Student: The target is bacterial phosphopantetheine adenylyltransferase.

Its sequence is: MSRTAVYPGTFDPPTLGHMDIIGRAASMFDRLVVGVFTNSAKSPLFSIEERLAIMERETSGLNGRIEVRSAKGLLVDFAASVGAVTIVRGLRNASDFDYEAQMAGINGQLAPDIDTIFLVAEPRLQPISSTLVRDIARGGGSVAAFVTPAVAAELQSRLGA

The starting minibinder is: MIEVSFRKEGDSLIADVTVREGDEVHEFSIEMPYFFDEDGEPWIAAFIPPGSANKGFQYRVFARLMAQEEFMEEVIENILR

Predicted starting complex, target first:
């Protein structure tokens, strides 16, 4: 029986840390669904359509069966809708862990048949957040250490226009 | 009362957790795949809680353990043994 996991996020934009987690999750499961959530603040840098296109491009070179879908509402409902047995969460450091484990506890009560696992990005990629990337790019700084070249180009195009 | 013991299985450290509340005993395990980076420092690649019943309770106990500095110190010590 095929085992499906979901990896949720806003991906505005995706970072090298996100890509590390996606690649590792894809190797652990038969199918990984990357859920691009629209529950974010009202003014994302990239539209949902742009974020889907970016994620489809960035995951196309990775091994494994990876699907990209837009998602809204409760994470456990989305996970159930795609037949997932596992939710993958990324951790940057120990300080985020209490929040993530608390949310996993709530989700485990809401959907007992779906597990949550926590993947930790490689240490050099752990500090990278989409917020940090956006802030650096808006300030005219290089984001080459934090995102793929294609994402860096899209940030330049969006913020240079 | 929360008691934790550690064992290694392959490339993972396993934390076996026992929680005693009066006459009730709850048991579950946390799997922690680890590796050593290029500088020889250990890091934990994942925390994999059990796929067993009463997940809400188990995740809350897990959260309390992960918030304890002593727990993480013991994890690292057991990886290095």
């Amino acid at each position: 029986m095929s085992r499906t996991a979901v990896y949720p996020g806003t991906f505005d934009p995706p970072t090298l840390g996100h890509m590390d987690i996606i690649g590792r999750a894809a190797s652990m499961f038969d199918r990984l669904v990357v859920g691009v959530f629209t529950n974010s603040a009202k003014s994302p840098l990239f539209s949902i359509e742009e974020r889907l296109a970016i994620m489809e491009r960035e995951t196309s070179g990775l091994n494994g069966r990876i699907e990209v879908r837009s998602a809204k509402g409760l994470l456990v409902d989305f996970a159930a809708s795609v037949g997932a047995v596992t939710i993958v969460r990324g951790l940057r450091n120990a300080s985020d862990f209490d929040y993530e484990a608390q949310m996993a506890g709530i989700n485990g009560q809401l959907a007992p048949d779906i597990d949550t696992i926590f993947l930790v990005a490689e240490p050099r990629l752990q500090p990278i957040s989409s917020t940090l990337v956006r802030d650096i790019a808006r300030g005219g700084g290089s984001v080459a250490a934090f995102v793929t070249p294609a994402v860096a180009a899209e940030l330049q195009s969006r913020l240079g226009a | 009362m929360i008691e934790v013991s550690f064992r290694k299985e392959g490339d993972s450290l396993i934390a076996d957790v026992t929680v005693r509340e009066g006459d009730e005993v709850h048991e579950f395990s946390i799997e922690m795949p680890y590796f050593f980076d290029e500088d020889g420092e250990p890091w934990i690649a994942a925390f994999i809680p059990p796929g067993s019943a009463n997940k809400g309770f188990q995740y809350r106990v897990f959260a309390r353990l992960m918030a304890q500095e002593e727990f993480m110190e013991e994890v690292i010590e057991n990886i290095l043994r």

Tutor: Every structure and binding outcome here is predicted by computation, and none is measured.

Student: The first round gives the binder lysine in place of Ile48 and leucine in place of Pro50. What happens?

Tutor: Both sit in a strand, where Ile48 rests against target Ile117 and Pro50 has no steady partner. The pair is predicted to impair binding, and no reliable bound arrangement emerges. A charged lysine may be a poor neighbor for the target's nonpolar isoleucine, but the two swaps cannot be separated. The starting sequence remains the working design.

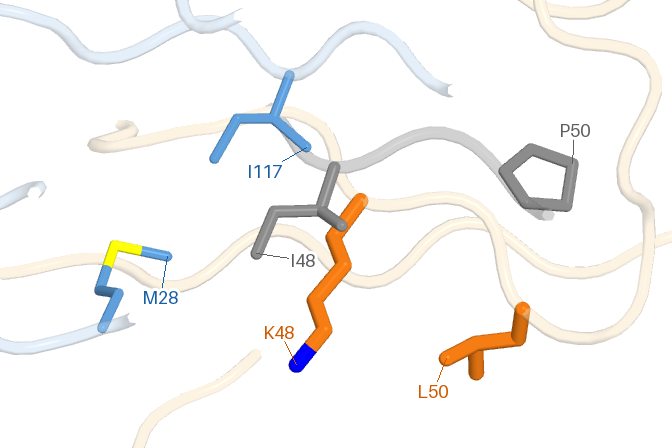
Lysine in place of Ile48 and leucine in place of Pro50 are overlaid on the earlier pose, with old side chains gray, new ones orange, and target Met28 and Ile117 blue. In every panel, a dashed line is a polar contact in that particular model; some don't hold up in repeat predictions, and the text doesn't count them.

Student: What about glycine in place of Ala45, with glutamine in place of Phe62?

Tutor: Ala45, in a loop, hydrogen-bonds through its backbone to target Arg24 and Val120. Phe62, in the first helix, lies against target Phe97 and Phe118. This variant comes out behind in the prediction, has no convincing placement, and is dropped. Glycine could loosen the loop, while polar glutamine could be a poor fit among aromatic rings.

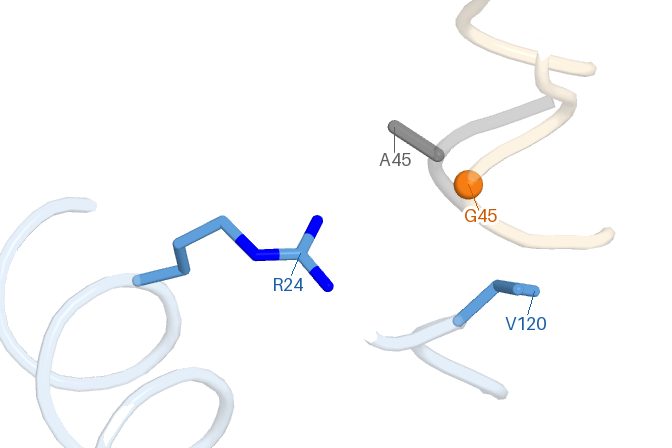
Glycine in place of Ala45 is overlaid on the earlier pose beside target Arg24 and Val120.

Student: And phenylalanine in place of Pro49?

Tutor: Pro49 is a strand residue touching target Phe118. The swap is predicted to stabilize the complex greatly, and it enters the working design. Phe49 meets that same ring. Elsewhere, binder Tyr59 gains contact with target Ala101, and binder Lys55 settles against target Asp115 but loses its hydrogen bond to target Pro112. Binder Trp43 leaves target Val120. Phenylalanine probably offers better aromatic packing, and its backbone suits a strand better than proline's does.

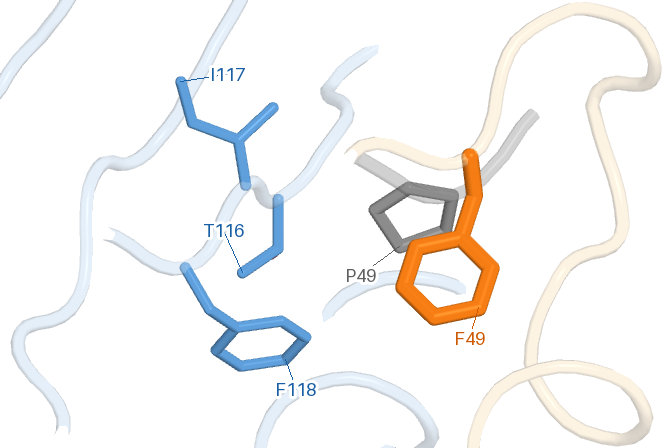
Phenylalanine in place of Pro49 appears with target Thr116, Ile117 and Phe118.

Student: How does the binder fare with tryptophan in place of Ile44 and methionine in place of Ala46?

Tutor: These strand residues only graze the target, Ile44 at its Val120 and Ala46 at its Phe118 and Leu119. The result is a far poorer predicted binder, with no dependable docked structure, so neither swap stays. Both add bulk, and light contact may not mean there is room to spare.

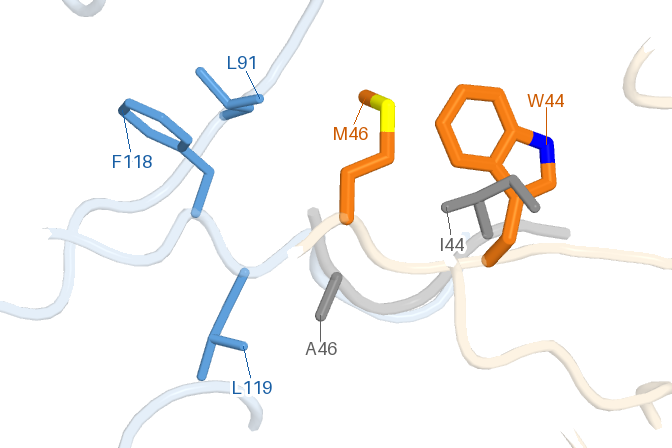
Methionine in place of Ala46 and tryptophan in place of Ile44 are overlaid on the earlier pose near target Leu91, Phe118 and Leu119.

Student: What comes of asparagine in place of Asp11 and arginine in place of Pro50?

Tutor: Neither Asp11, in a loop, nor Pro50 touches the target consistently. Together the swaps are predicted to improve binding, and both are kept. The new residues make no steady contact either, though binder Tyr59 trades packing against target Phe118 for target Thr116. The contacts do not explain the gain. A more positive charge or the removal of a strand proline might contribute.

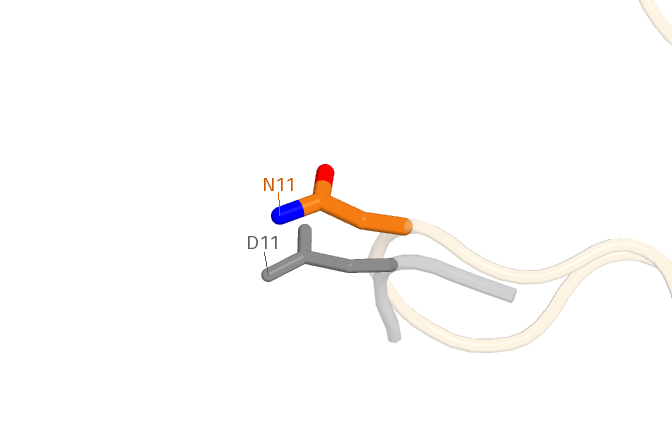
Asparagine in place of Asp11 is shown with no target residue near enough to draw.

Student: Then arginine in place of Phe36, with glutamine in place of Met72?

Tutor: Phe36 in a strand and Met72 in the second helix both lack a lasting target contact. The variant comes out ahead in the prediction and becomes the working design. Arg36 and Gln72 also stay out of the interface, while binder Lys55 picks up target Pro112 and binder Tyr59 regains target Phe118. Any benefit from the more polar side chains seems indirect, and neither swap can take the credit alone.

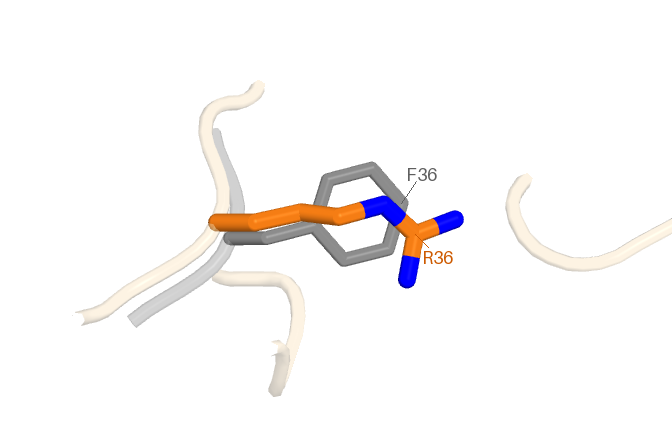
Arginine in place of Phe36 is shown with no target residue within drawing range.

Student: What about arginine in place of Lys55 and histidine in place of Tyr59?

Tutor: Lys55 reaches from a loop to target Pro112. Tyr59, in the first helix, nestles among target Ala101, Ala104, Thr116 and Phe118, and hydrogen-bonds to that threonine's backbone. This variant is much less likely to bind, by the model, and is set aside. Its placement is uncertain, but the shorter histidine may fail to reproduce tyrosine's packing and hydrogen bond. Arginine's share is unknown.

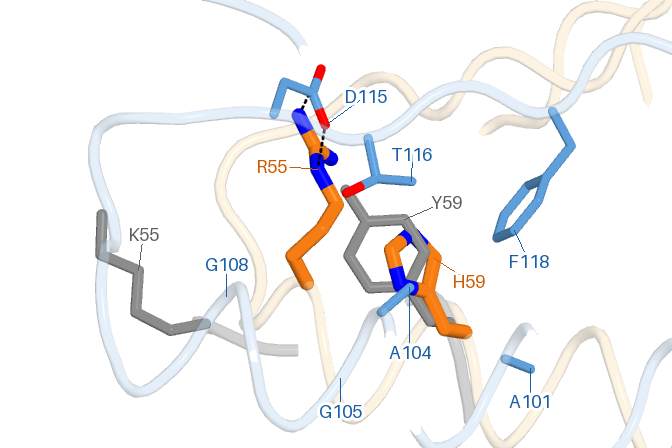
Histidine in place of Tyr59 and arginine in place of Lys55 appear with target Ala101, Ala104, Asp115, Thr116 and Phe118.

Student: And serine in place of Tyr59, on its own?

Tutor: That replaces the same ring, between the target's helical alanines and its Thr116 and Phe118. The swap is predicted to destabilize the complex severely, leaving no trustworthy bound structure, so Tyr59 stays. Serine also has a hydroxyl, which suggests that the ring matters, both to fill the space and to carry the hydroxyl to the target's backbone.

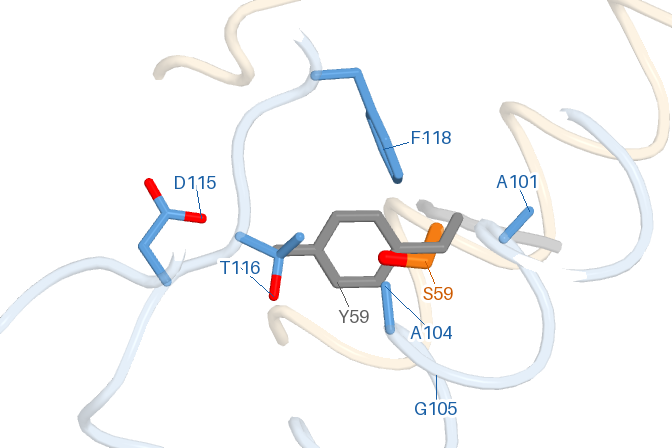
Serine in place of Tyr59 is drawn near target Ala101, Ala104, Thr116 and Phe118.

Student: Suppose the binder has leucine in place of both Trp43 and Phe47?

Tutor: Trp43 spreads from its strand over target Arg24, Ala121, Glu122 and Pro123. Phe47, in the next strand, touches target Leu91 and Phe118 and pairs with the latter's backbone. The variant falls far behind in the prediction and is discarded, with no settled position on the target. Leucine is still hydrophobic, so ring size or shape probably matters at one or both sites.

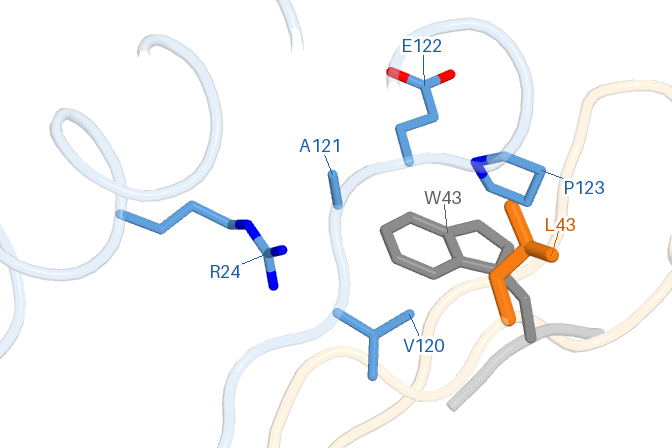
Leucine in place of Trp43 is overlaid on the earlier pose by target Arg24 and Val120 through Pro123.

Student: What does lysine in place of Ile48 do alongside valine in place of Lys55?

Tutor: The old residues contact target Ile117 and Pro112, respectively. The pair is predicted to impair binding sharply and is not kept. No clear docking remains. Both variants carrying Lys48 fare poorly, consistent with charge being unwelcome beside target Ile117, but each includes another swap.

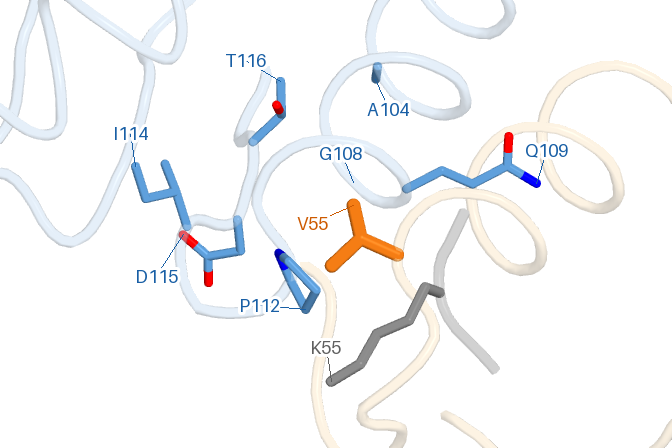
Valine in place of Lys55 is overlaid on the earlier pose near target Gly108, Pro112 and Asp115.

Student: How about valine in place of Trp43, with arginine in place of Lys55?

Tutor: Trp43 covers target Arg24 and Ala121 through Pro123, while Lys55 meets target Pro112. This is a much poorer predicted binder, and the working design stands. The model cannot place the variant reliably. Little valine presumably covers less surface than tryptophan, although Arg55, shared with an earlier setback, may also contribute.

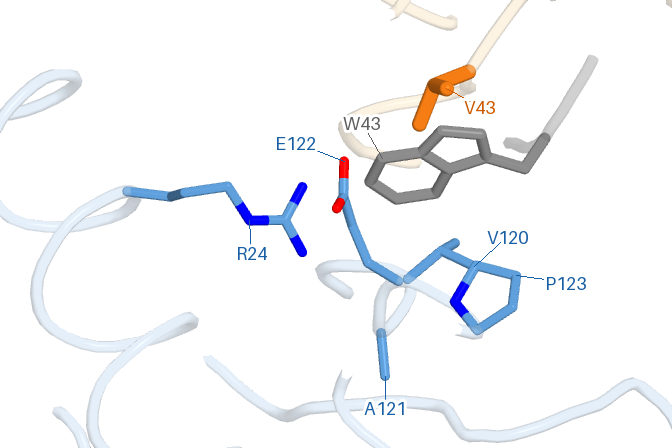
Valine in place of Trp43 appears with target Arg24 and Val120 through Pro123.

Student: And lysine in place of Tyr59, with tyrosine in place of Met66?

Tutor: Both project from the first helix, Tyr59 toward target Ala101, Ala104, Thr116 and Phe118, and Met66 toward target Phe97. By the model, binding becomes far less likely, so both swaps are left behind. There is no credible bound arrangement to inspect. Losing the Tyr59 ring could be enough, given the serine round, so this says little about Tyr66.

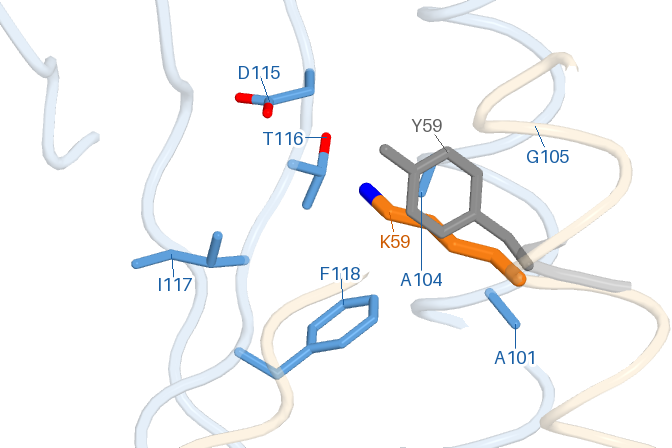
Lysine in place of Tyr59 is overlaid on the earlier pose among target Ala101, Ala104, Thr116 and Phe118.

Student: What happens with just leucine in place of Ala45?

Tutor: Ala45 supplies the loop's backbone hydrogen bonds to target Arg24 and Val120. Leucine is predicted to destabilize the complex substantially, and alanine stays. Those bonds survive, but binder Trp43 loses target Ala121 and Glu122. Binder Lys55 gains a salt bridge to target Asp115, and binder Tyr59 reaches target Gly105, apparently without compensating. The larger side chain may be nudging the nearby tryptophan off its patch.

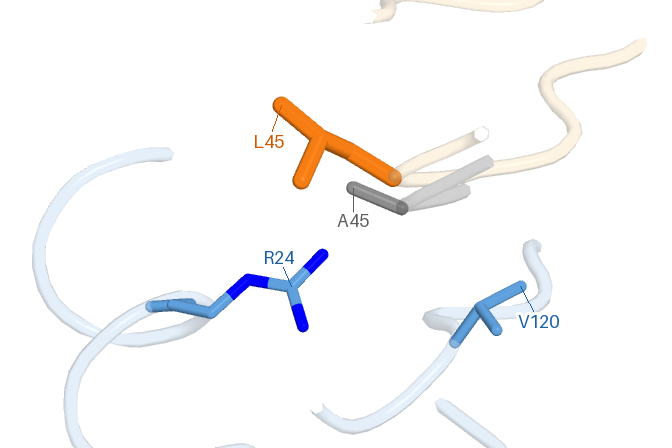
Leucine in place of Ala45 is drawn beside target Arg24 and Val120.

Student: What of methionine in place of Phe47 and asparagine in place of Gly56?

Tutor: Phe47 sits against target Leu91 and Phe118, and Gly56, in a loop, just brushes target Gly105. The prediction puts this variant far behind, and it is not carried forward. Met47 keeps both partners and the backbone bond, while Asn56 presses against target Gly105. Binder Tyr59 also reaches that glycine, and binder Ala63 meets target Phe97. However, binder Lys55, Tyr59 and Phe62 lose their packing with target Pro112, Thr116 and Phe118, respectively. Either swap might shift the helix into a less favorable fit.

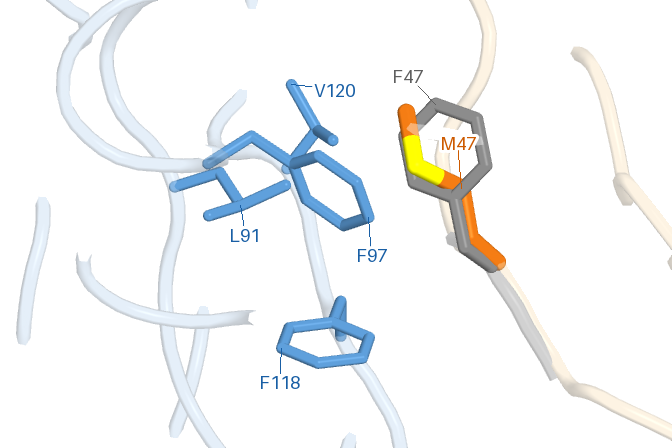
Methionine in place of Phe47 appears with target Leu91, Phe97, Phe118 and Val120.

Student: What if proline goes back in place of Phe49?

Tutor: Phe49 leans on target Phe118. The reversal is predicted to impair binding greatly, so phenylalanine is retained. Pro49 touches target Ile117 instead, binder Ala46 gains target Leu119, and binder Lys55 forms a salt bridge with target Asp115. Single swaps in both directions now favor phenylalanine, plausibly for its ring and its fit in a strand.

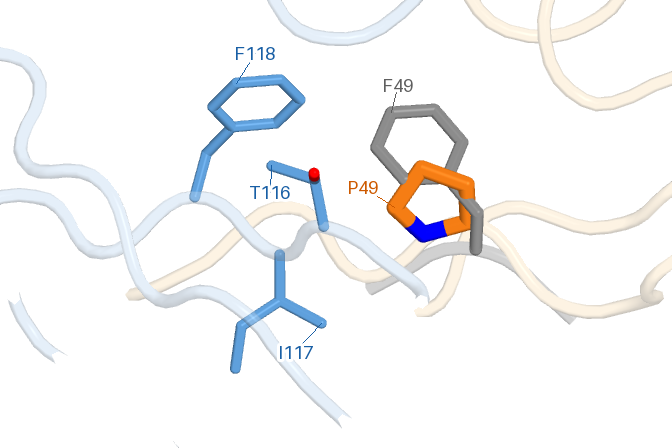
Proline in place of Phe49 is shown beside target Thr116, Ile117 and Phe118.

Student: And proline in place of Phe49 together with glutamate in place of Met66?

Tutor: Each old residue touches a target ring, Phe118 and Phe97 respectively. The combination is a far poorer predicted binder, lacks a well-defined complex, and is rejected. Proline alone is already costly. Glutamate's charge may be ill suited to an aromatic patch, but this round cannot establish that.

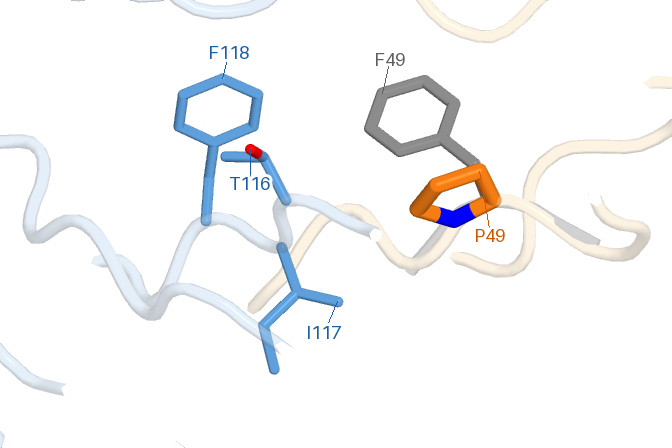
Target Thr116, Ile117 and Phe118 are drawn with proline in place of binder Phe49.

Student: Which design is best overall?

Tutor: It is the working design carrying Asn11, Arg36, Phe49, Arg50 and Gln72, a far better predicted binder than the start, with a confidently modelled interface.

Its sequence is: MIEVSFRKEGNSLIADVTVREGDEVHEFSIEMPYFRDEDGEPWIAAFIFRGSANKGFQYRVFARLMAQEEFQEEVIENILR

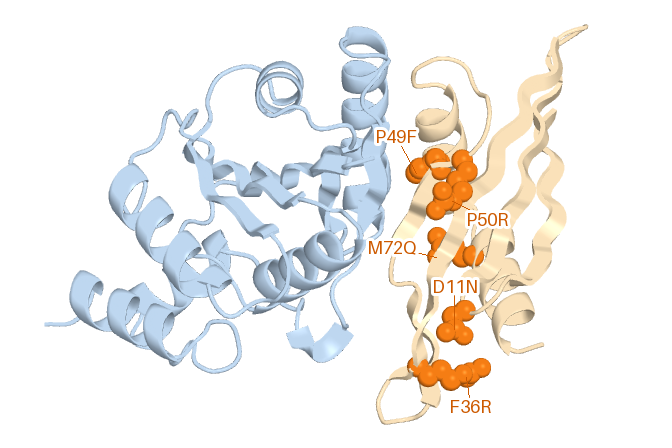
The whole final complex shows the target in pale blue and the binder in pale orange, with side chains that differ from the start as orange spheres.

Student: So what does this target want from a binder?

Tutor: The predictions favor backbone pairing surrounded by hydrophobic packing. Binder Ala45 and Phe47 hydrogen-bond to the backbone of target Val120 and Phe118, while binder Phe47, Phe49, Tyr59 and Phe62 gather around that Phe118 ring. Single swaps give the firmest lessons for the binder: phenylalanine over proline at 49, tyrosine over serine at 59, and small alanine over leucine at 45.

Paired swaps suggest, less surely, keeping broad Trp43 against target Arg24 and Pro123, nonpolar Ile48 against target Ile117, Lys55 by target Pro112, and hydrophobic Phe62 and Met66 against target Phe97. The predictions also favor the polar swaps outside the interface, for unclear reasons. They disfavor variants that shrink the interface rings, add bulk at binder positions 44 to 46, or put charge into the hydrophobic contacts.